Engineer: Our target is a SnoaL-like domain-containing protein: MTTTPAIIQRYFELAPGQDTEAYFALFADDALVEDEGAEHKGIDAIRGWRTEVPPVEYTITDVEPVGDGVVVTCTITGDFPGSPFAGLKHHFEEFDENHVRVLRIRP

The starting binder is an antibody Fv: VH: QVQLVQSGAEVKKPGSSVKVSCKASGYYFTDFEISWVRQAPGQGLEWIGGIQPFIDKTNYNAKFQGRVTITVDKSTTTAYMELSSLRSEDTAVYFCARLKGYVFYRGMAVWGQGTTVTVSS VL: DIQMTQSPSSLSASVGDRVTITCKASQSVKKYLAWYQQKPGKAPKFLIYAASKLESGVPDRFSGSGSGTDFTLTISSLQPEDFATYFCQQLRSDPFTFGQGTKLEIK

Modelled complex:
């Protein structure tokens, strides 16, 4: 997708994978991630969050520009009781070519 | 403000059915799973089942399979639990609850006020 | 079904005491464990998710720990409003079973 920023494409390439250092390098040191109704502020909290949650696979169903951000809609699957979970949205609210600064994951 | 408001108390005879409603407000209804839990007088909590409203996917405690039906009405943002073939052992307070998360943080974060169902002859 | 066994079934304690309640699962639930507080005639109140994470608005005297089969809820300095019944719940696999409860009473 030529309209999807490269950093966001790289996010979904790394998110299901085992290269956790490459995944964490996507985030600014002061980044914010919201997921499942909890906020994780700064890279140390984001590391804790990501190593704690079970891994999932992503099927992207929509990519939409919203303001200066991008919302990606996906279905996630994995070893968790509610799998598959459809309609999960990744709101990339603040990012540049090198880092994600604000990501909000919401149904 | 996220709220779950349940229908009022019911007195039922054995063999009949009860349908409890749970009106949700303050959030996008189809985004979150709703569970049903009951508590008999002086007893602990028992999970009955749940529904993912976005895809109408239900799951039930096998103890209640065949007697319980959980549904949603998306236009009124209301979940329902119907329990049939009632017996005295079904006397309890019935709660609806909304889950916090969808993968790991699946705790029941918001609860309705409860609906007392009394089954007596 | 996964059985959740709480200990003790009841305890008496004084304001200011440190109390510990345990919850044992019949098989591993990883960290898919929640804690609730319930007062008579009220709905349960959500305290802890993912075994150790404190829900927003819950006082920091509450803490949770554990993984796998053995879990603990600790109240570091008991307050008058903490006298209630406490329940754990596993959220790893359906049916999502609760512990039988621990009644915490004023001494």
């Amino acid at each position: 997708m030529t309209t999807t920023p490269a950093i966001i494409q790289r996010y979904f390439e790394l998110a299901p994978g085992q290269d956790t250092e490459a995944y964490f390098a996507l985030f600014a040191d002061d980044a914010l991630v919201e997921d499942e109704g909890a906020e994780h502020k700064g890279i140390d909290a984001i590391r804790g969050w990501r190593t704690e949650v079970p891994p999932v696979e992503y099927t992207i169903t929509d990519v939409e520009p919203v303001g200066d951000g991008v919302v990606v809609t996906c279905t996630i699957t994995g070893d968790f009781p509610g799998s598959p979970f459809a309609g999960l949205k990744h709101h990339f609210e603040e990012f540049d070519e090198n880092h994600v600064r604000v990501l909000r994951i919401r149904p | 403000q996220v709220q779950l408001v349940q229908s009022g108390a019911e007195v039922k005879k054995p063999g009949s059915s009860v349908k409890v409603s749970c009106k949700a407000s303050g959030y996008y209804f189809t985004d979150f799973e709703i569970s049903w839990v009951r508590q008999a007088p002086g007893q602990g909590l028992e999970w009955i089942g749940g529904i993912q409203p976005f895809i109408d996917k239900t799951n039930y405690n096998a103890k209640f399979q065949g007697r319980v039906t959980i549904t949603v009405d998306k236009s009124t943002t209301t979940a329902y639990m119907e329990l049939s073939s009632l017996r005295s052992e079904d006397t309890a307070v019935y709660f609806c609850a909304r889950l916090k998360g969808y993968v790991f943080y699946r705790g029941m974060a918001v609860w309705g006020q409860g609906t007392t169902v009394t089954v007596s002859s | 079904d996964i059985q959740m066994t709480q200990s003790p079934s009841s305890l008496s304690a004084s304001v200011g005491d440190r109390v510990t309640i345990t919850c044992k699962a019949s098989q591993s639930v990883k960290k898919y464990l929640a804690w609730y507080q319930q007062k008579p005639g009220k709905a349960p109140k959500f305290l802890i998710y993912a075994a150790s994470k404190l829900e927003s608005g819950v006082p920091d005297r509450f803490s949770g720990s554990g993984s796998g089969t053995d879990f603990t809820l600790t109240i570091s300095s008991l307050q008058p409003e903490d006298f209630a019944t406490y329940f754990c719940q596993q959220l790893r696999s359906d049916p999502f079973t609760f512990g039988q409860g621990t009644k915490l009473e004023i001494k």

How does it sit?

Analyst: All structures and binding outcomes here are computed rather than measured. Numbering runs sequentially along each chain. The heavy-chain CDR-H3 loop lies along target Glu36, hydrogen bonding to it through the backbone of residues 102 to 105. Light-chain Lys30 and Arg92 form salt bridges with target Asp79, while light-chain Tyr32 and Phe96 rest against target Pro81. This design is our first template, the best so far against which each trial is compared.

Engineer: Do heavy-chain D31I and R106Y reduce affinity for the target?

Analyst: Yes, predicted affinity decreases. Position 31 still meets target Pro107, but the new tyrosine gives up the arginine's contact with target Pro81. The binder shifts, and heavy-chain Tyr102 loses target Asp35 and Phe85 while finding other partners. Either substitution could be responsible.

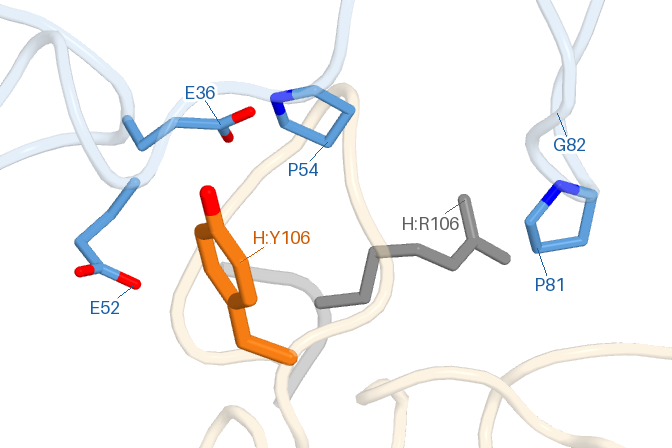
Heavy-chain R106Y, old side chain gray and new orange, with target Glu36, Glu52, Pro54 and Pro81 in blue. These views use one predicted model apiece and draw its polar contacts as dashes; the discussion ignores those that don't recur across predictions.

Engineer: Rate heavy-chain F32T with F54I as positive, negative or null for affinity.

Analyst: Null, by prediction, so the template stays. Neither ring has a firm contact to lose in this pose. The threonine only brushes target Pro107, and the isoleucine, like its predecessor, skims target Ala86 and Gly87.

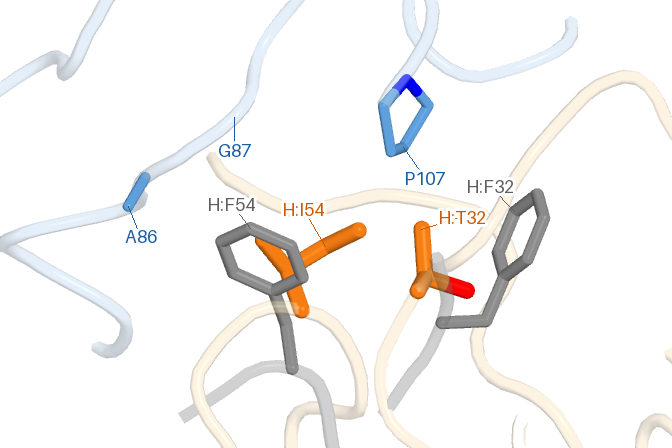
Heavy-chain F54I and F32T with target Ala86, Gly87 and Pro107.

Engineer: Would heavy-chain Q52L with R106Y compromise the binder's hold?

Analyst: Unlikely; the modelled hold stays about the same, and neither is kept. Position 52 loses only faint contacts. Position 106 again leaves target Pro81, but as the binder shifts, heavy-chain Asp31 gains a salt bridge to target Arg106. The first trial's isoleucine cannot form that bridge, which may explain the difference.

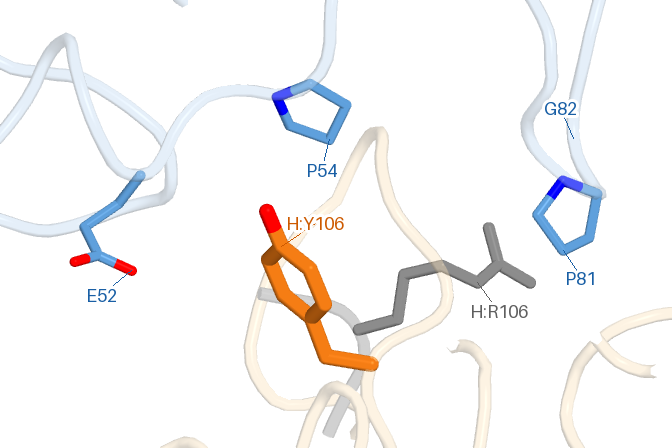
Heavy-chain R106Y with target Glu52, Pro54, Pro81 and Gly82.

Engineer: How would you describe the impact of heavy-chain V103L with light-chain Y32R?

Analyst: Negligible, as computed, leaving the template unchanged. The longer leucine additionally reaches target Val56, while the arginine trades packing against target Pro81 for a hydrogen bond to the target Asp79 backbone. Gains and losses may cancel.

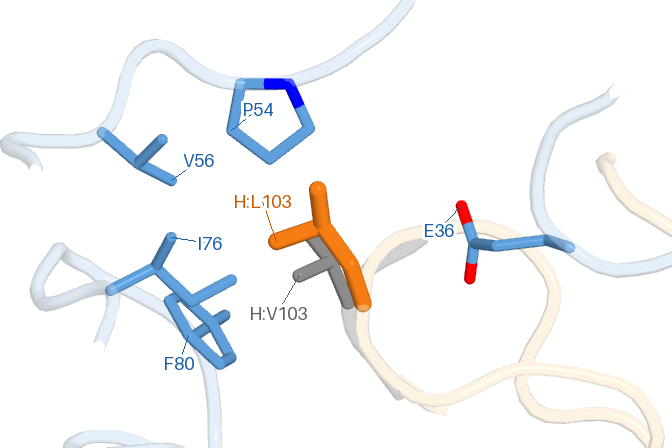
Heavy-chain V103L with target Glu36, Pro54, Val56 and Phe80.

Engineer: Do heavy-chain Y105I and R106M make this a weaker binder?

Analyst: No, a stronger one is predicted, and both enter the template. Position 105 releases target Glu36, Ala38 and His40, and position 106 releases target Pro81. The binder resettles, with heavy-chain Tyr28 and Asp31 engaging target Arg106, and heavy-chain Phe54 meeting target Pro107. Those gains also appear in the neutral third trial, so contacts alone don't explain the improvement.

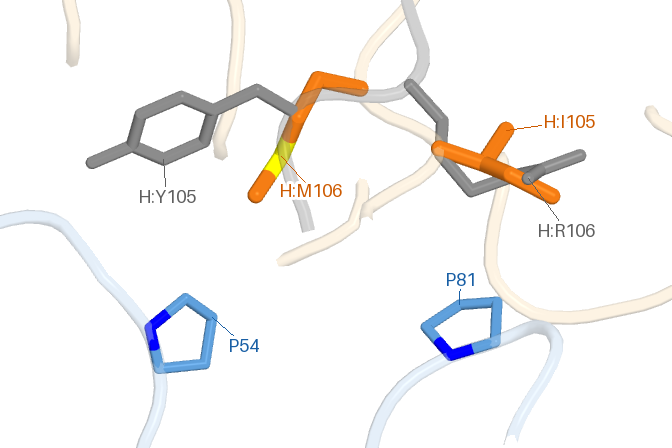
Heavy-chain Y105I and R106M with target Pro54 and Pro81, the old binder overlaid on the new pose.

Engineer: Does heavy-chain Y102H with light-chain Y32H reduce affinity?

Analyst: Yes, computed affinity falls. The heavy-chain histidine loses the tyrosine's packing and hydrogen bond with target Ile105. The light-chain histidine loses target Asp79, Phe80 and Pro81. The smaller rings probably lack reach, though their effects can't be separated.

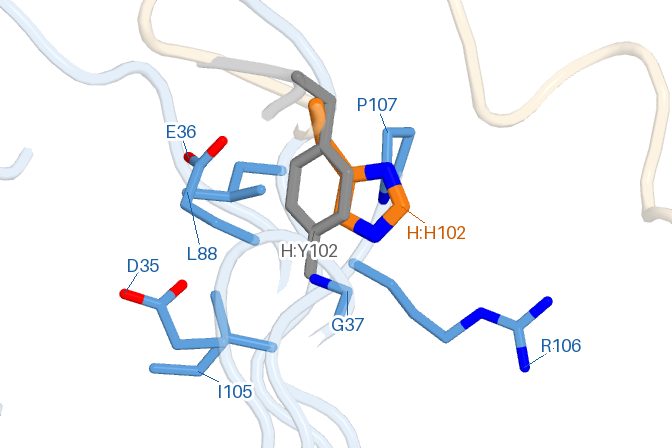
Heavy-chain Y102H with target Glu36, Gly37, Ile105, Arg106 and Pro107.

Engineer: Is heavy-chain F32Y with F104S positive, negative or null?

Analyst: Strongly negative, by prediction. In the template, heavy-chain Phe32 rests on target Gly37, and heavy-chain Phe104 covers a hydrophobic patch of target Val53, Pro54, Val56 and Phe80. Serine is presumably too small and polar for that patch, but the variant can't be placed reliably, so its contacts are unknown.

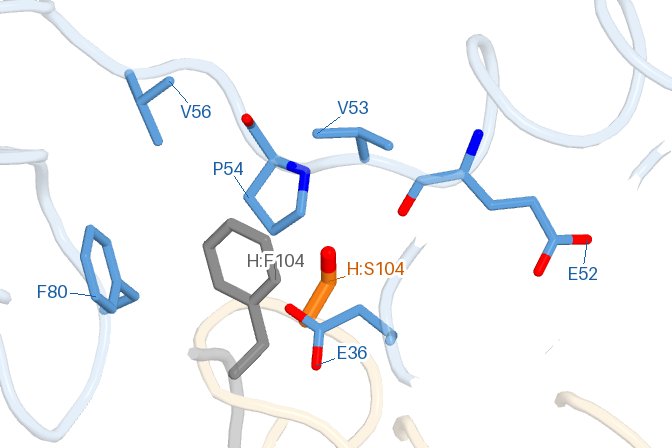
Heavy-chain F104S, overlaid on the template's pose, with target Val53, Pro54, Val56 and Phe80.

Engineer: Would heavy-chain F104R with I105Y compromise the hold?

Analyst: Yes, it is expected to loosen greatly. The arginine abandons the phenylalanine's patch and backbone hydrogen bond to target Glu36, merely grazing target Pro81. The new tyrosine covers target Pro54, Phe80 and Pro81, but heavy-chain Tyr102 loses its bonds to target Glu36 and Gly37. A charge seems ill suited to this greasy site.

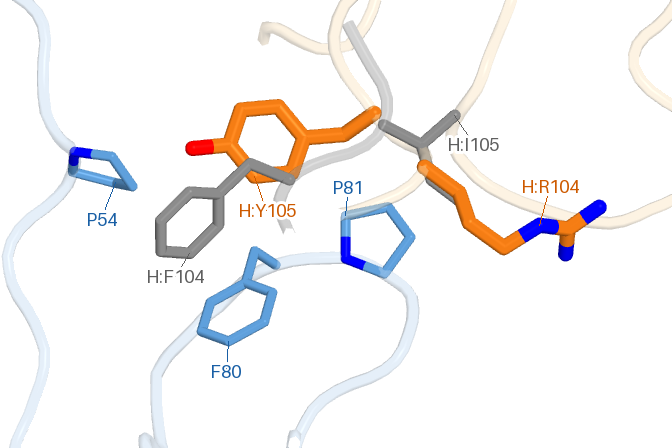
Heavy-chain F104R and I105Y with target Pro54, Phe80 and Pro81, the old binder overlaid on the new pose.

Engineer: What is the impact of heavy-chain F104S with light-chain K30N?

Analyst: Negative, as modelled. Serine keeps the backbone bond to target Glu36 but none of the ring's packing, and neutral asparagine forfeits the salt bridge to target Asp79. Either loss could matter, though every replacement of heavy-chain Phe104 so far accompanies a decline.

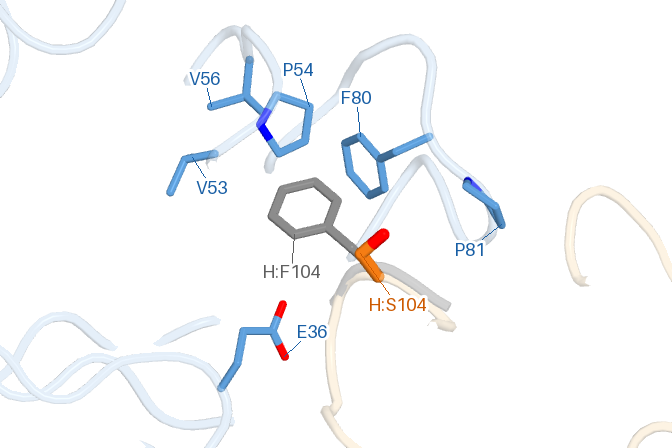
Heavy-chain F104S with target Glu36, Val53, Pro54, Val56 and Phe80.

Engineer: Do heavy-chain D31E and G101K make the binder weaker?

Analyst: Yes, much weaker in the prediction. Glutamate keeps the charge yet loses the salt bridge to target Arg106, which heavy-chain Tyr28 also leaves. Lysine presses against target Glu36, where glycine hardly made contact. Its bulk may disturb the loop, since heavy-chain Val103 also loses target Phe80.

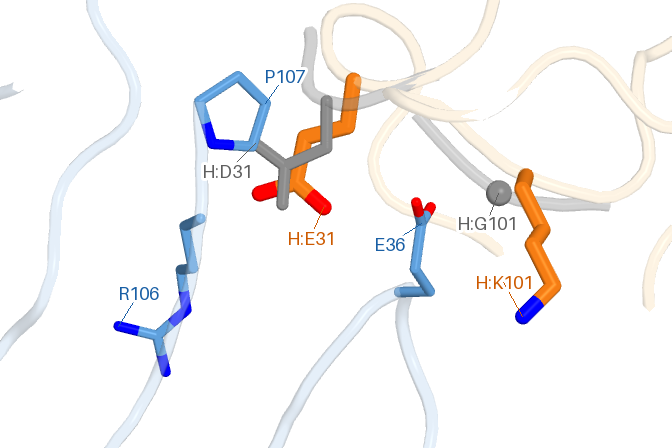
Heavy-chain D31E and G101K with target Glu36, Arg106 and Pro107.

Engineer: Do heavy-chain Y102N and I105W reduce affinity?

Analyst: Yes, predicted affinity drops. Asparagine retains the backbone bond to target Glu36 but loses target Gly37, Ile105 and Arg106. Tryptophan meets target Pro81 more fully than isoleucine does, apparently without compensating.

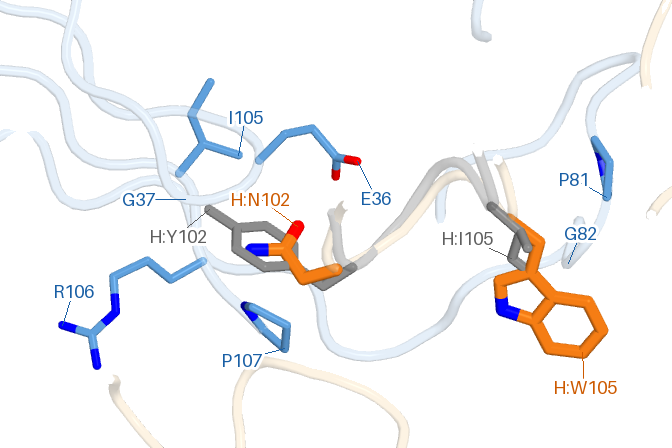
Heavy-chain Y102N and I105W with target Glu36, Pro81, Ile105 and Arg106.

Engineer: Rate heavy-chain Y28T with light-chain L91I for affinity.

Analyst: Negative, as computed. The short threonine loses the ring's contact with target Arg106, and the salt bridge from heavy-chain Asp31 goes too. Light-chain position 91 only brushes target Pro81 either way, making the heavy-chain substitution the likelier cause.

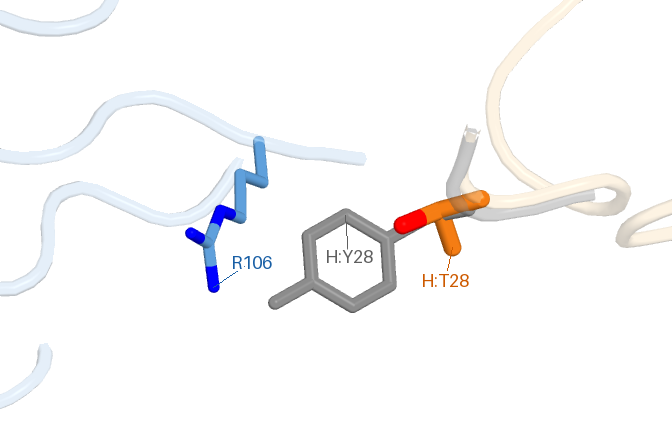
Heavy-chain Y28T with target Arg106.

Engineer: Would heavy-chain F32N with V103M compromise the hold?

Analyst: Yes, severely, according to the prediction. Asparagine loses the ring's contact with target Gly37. Methionine keeps target Phe80 and Phe85 while exchanging Leu88 for Ile76. Heavy-chain Tyr28 and Asp31 also lose packing, which suggests a wider disturbance of CDR-H1.

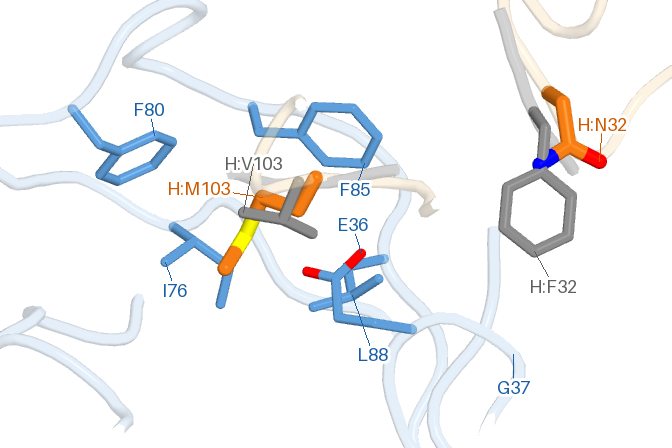
Heavy-chain V103M and F32N with target Gly37, Ile76, Phe80, Phe85 and Leu88.

Engineer: How would you describe the impact of heavy-chain Y102F with light-chain R92F?

Analyst: Positive, as modelled, and both join the template. Without its hydroxyl, position 102 loses hydrogen bonds to the target backbone, but keeps its own backbone bond to target Glu36 and gains target Leu88. Light-chain position 92 swaps a salt bridge with target Asp79 for packing against target Pro81. Nonpolar contact may be worth more at either site, since polar groups pay to shed water.

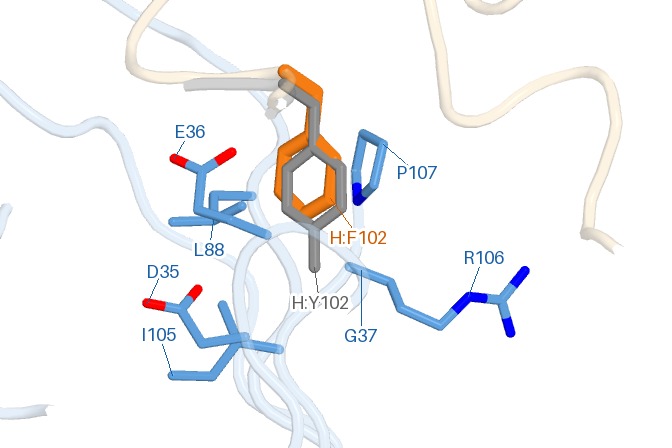
Heavy-chain Y102F with target Glu36, Leu88, Ile105, Arg106 and Pro107.

Engineer: Does heavy-chain F102D with light-chain K53N make a weaker binder?

Analyst: Yes, a far weaker one is expected. No dependable arrangement emerges, so I can only reason from the template. Aspartate removes a well-packed ring and puts negative charge beside target Glu36, while asparagine removes a positive charge beside target Glu52.

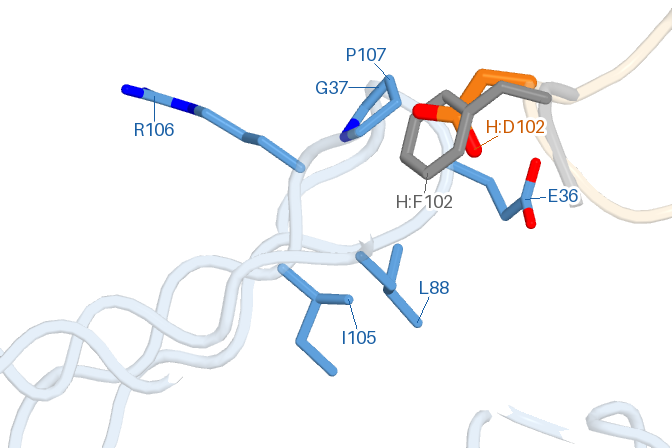
Heavy-chain F102D with target Glu36, Leu88, Arg106 and Pro107.

Engineer: Do heavy-chain Q52R and M106R reduce affinity?

Analyst: No, predicted affinity increases, and the template takes both. Where methionine has no lasting contact, the restored arginine lies against target Pro81 and hydrogen bonds to its backbone. Heavy-chain Phe104 also gains packing with target Glu36 and Ile76. Position 52 has no stable partner before or after, so position 106 is the likelier contributor.

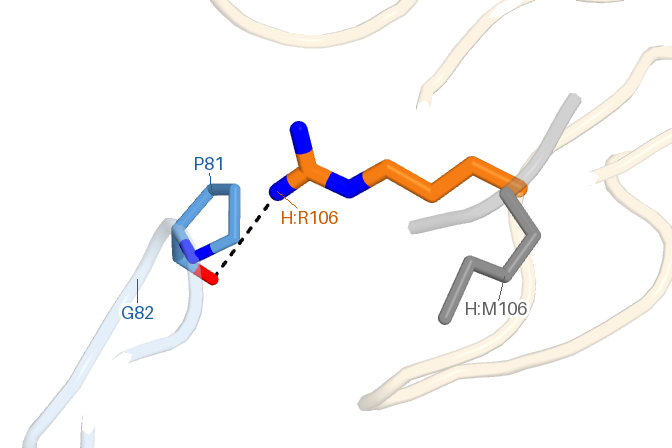
Heavy-chain M106R with target Pro81 and Gly82.

Engineer: Rate heavy-chain F102Y with I105Y as positive, negative or null.

Analyst: Negative, by prediction. Position 102 regains hydrogen bonds to the backbone of target Glu36, Gly37 and Ile105, and position 105 adds a backbone bond to target Glu36. However, heavy-chain Phe54 loses target Phe85 and Pro107, and heavy-chain Phe104 loses target Ile76. The lost packing may outweigh the added bonds.

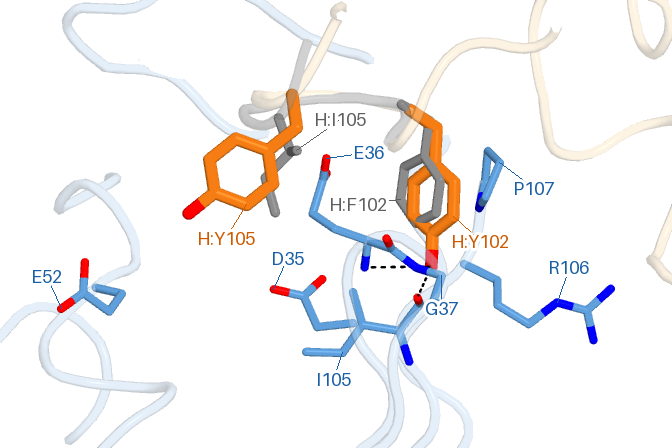
Heavy-chain F102Y and I105Y with target Glu36, Gly37, Ile105 and Pro107.

Engineer: Would heavy-chain F102K with F104K compromise the hold?

Analyst: Yes, a large loss is predicted. The variant has no trustworthy placement. In the template, these rings cover target Pro107 and the patch around target Phe80, and flexible, charged lysines probably cannot replace their broad nonpolar faces.

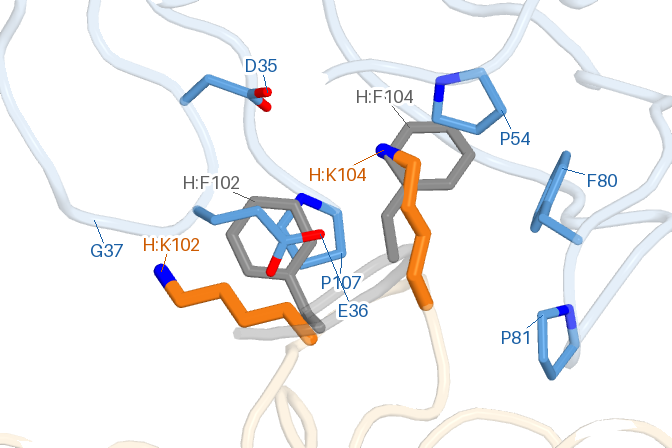
Heavy-chain F102K and F104K with target Glu36, Pro54, Phe80 and Pro107.

Engineer: Which design comes out best overall?

Analyst: The template from the Q52R and M106R trial, which is predicted to bind far better than the start. It carries heavy-chain Q52R, Y102F and Y105I and light-chain R92F, with heavy-chain position 106 back at its original arginine.

Its sequence is: VH: QVQLVQSGAEVKKPGSSVKVSCKASGYYFTDFEISWVRQAPGQGLEWIGGIRPFIDKTNYNAKFQGRVTITVDKSTTTAYMELSSLRSEDTAVYFCARLKGFVFIRGMAVWGQGTTVTVSS VL: DIQMTQSPSSLSASVGDRVTITCKASQSVKKYLAWYQQKPGKAPKFLIYAASKLESGVPDRFSGSGSGTDFTLTISSLQPEDFATYFCQQLFSDPFTFGQGTKLEIK

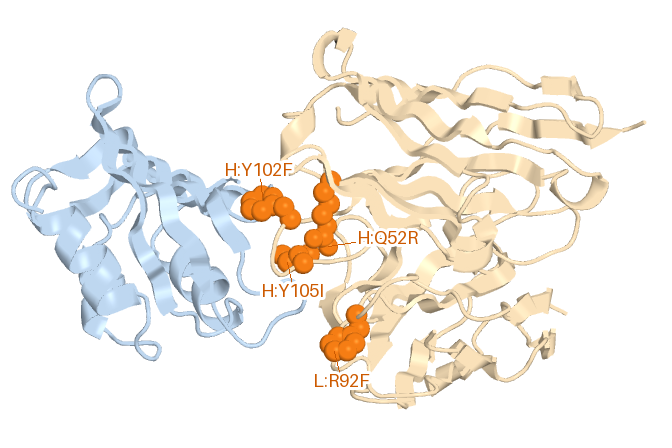
The whole final complex, target pale blue and binder pale orange, with side chains that differ from the start as orange spheres.

Engineer: What does this target want from a binder?

Analyst: Because substitutions come in pairs, single-position preferences are inferences. The predictions favor a hydrophobic CDR-H3 tip, heavy-chain Phe102, Val103 and Phe104, whose backbone hydrogen bonds to target Glu36 while its side chains cover target Pro107, Phe85 and the patch of Pro54, Val56, Ile76 and Phe80. Glycine before that tip and isoleucine after it appear to suit the loop.

On one flank, they favor aromatic heavy-chain Tyr28 and short, acidic Asp31 against target Arg106, with heavy-chain Phe32 on target Gly37. On the other, they favor surrounding target Pro81 with heavy-chain Arg106 and the rings of light-chain Tyr32 and Phe92, while light-chain Lys30 pairs with target Asp79.

They disfavor small polar or charged residues at heavy-chain positions 102 and 104, changes that loosen CDR-H1 from target Arg106, and extra hydrogen bonds gained at the expense of nonpolar packing.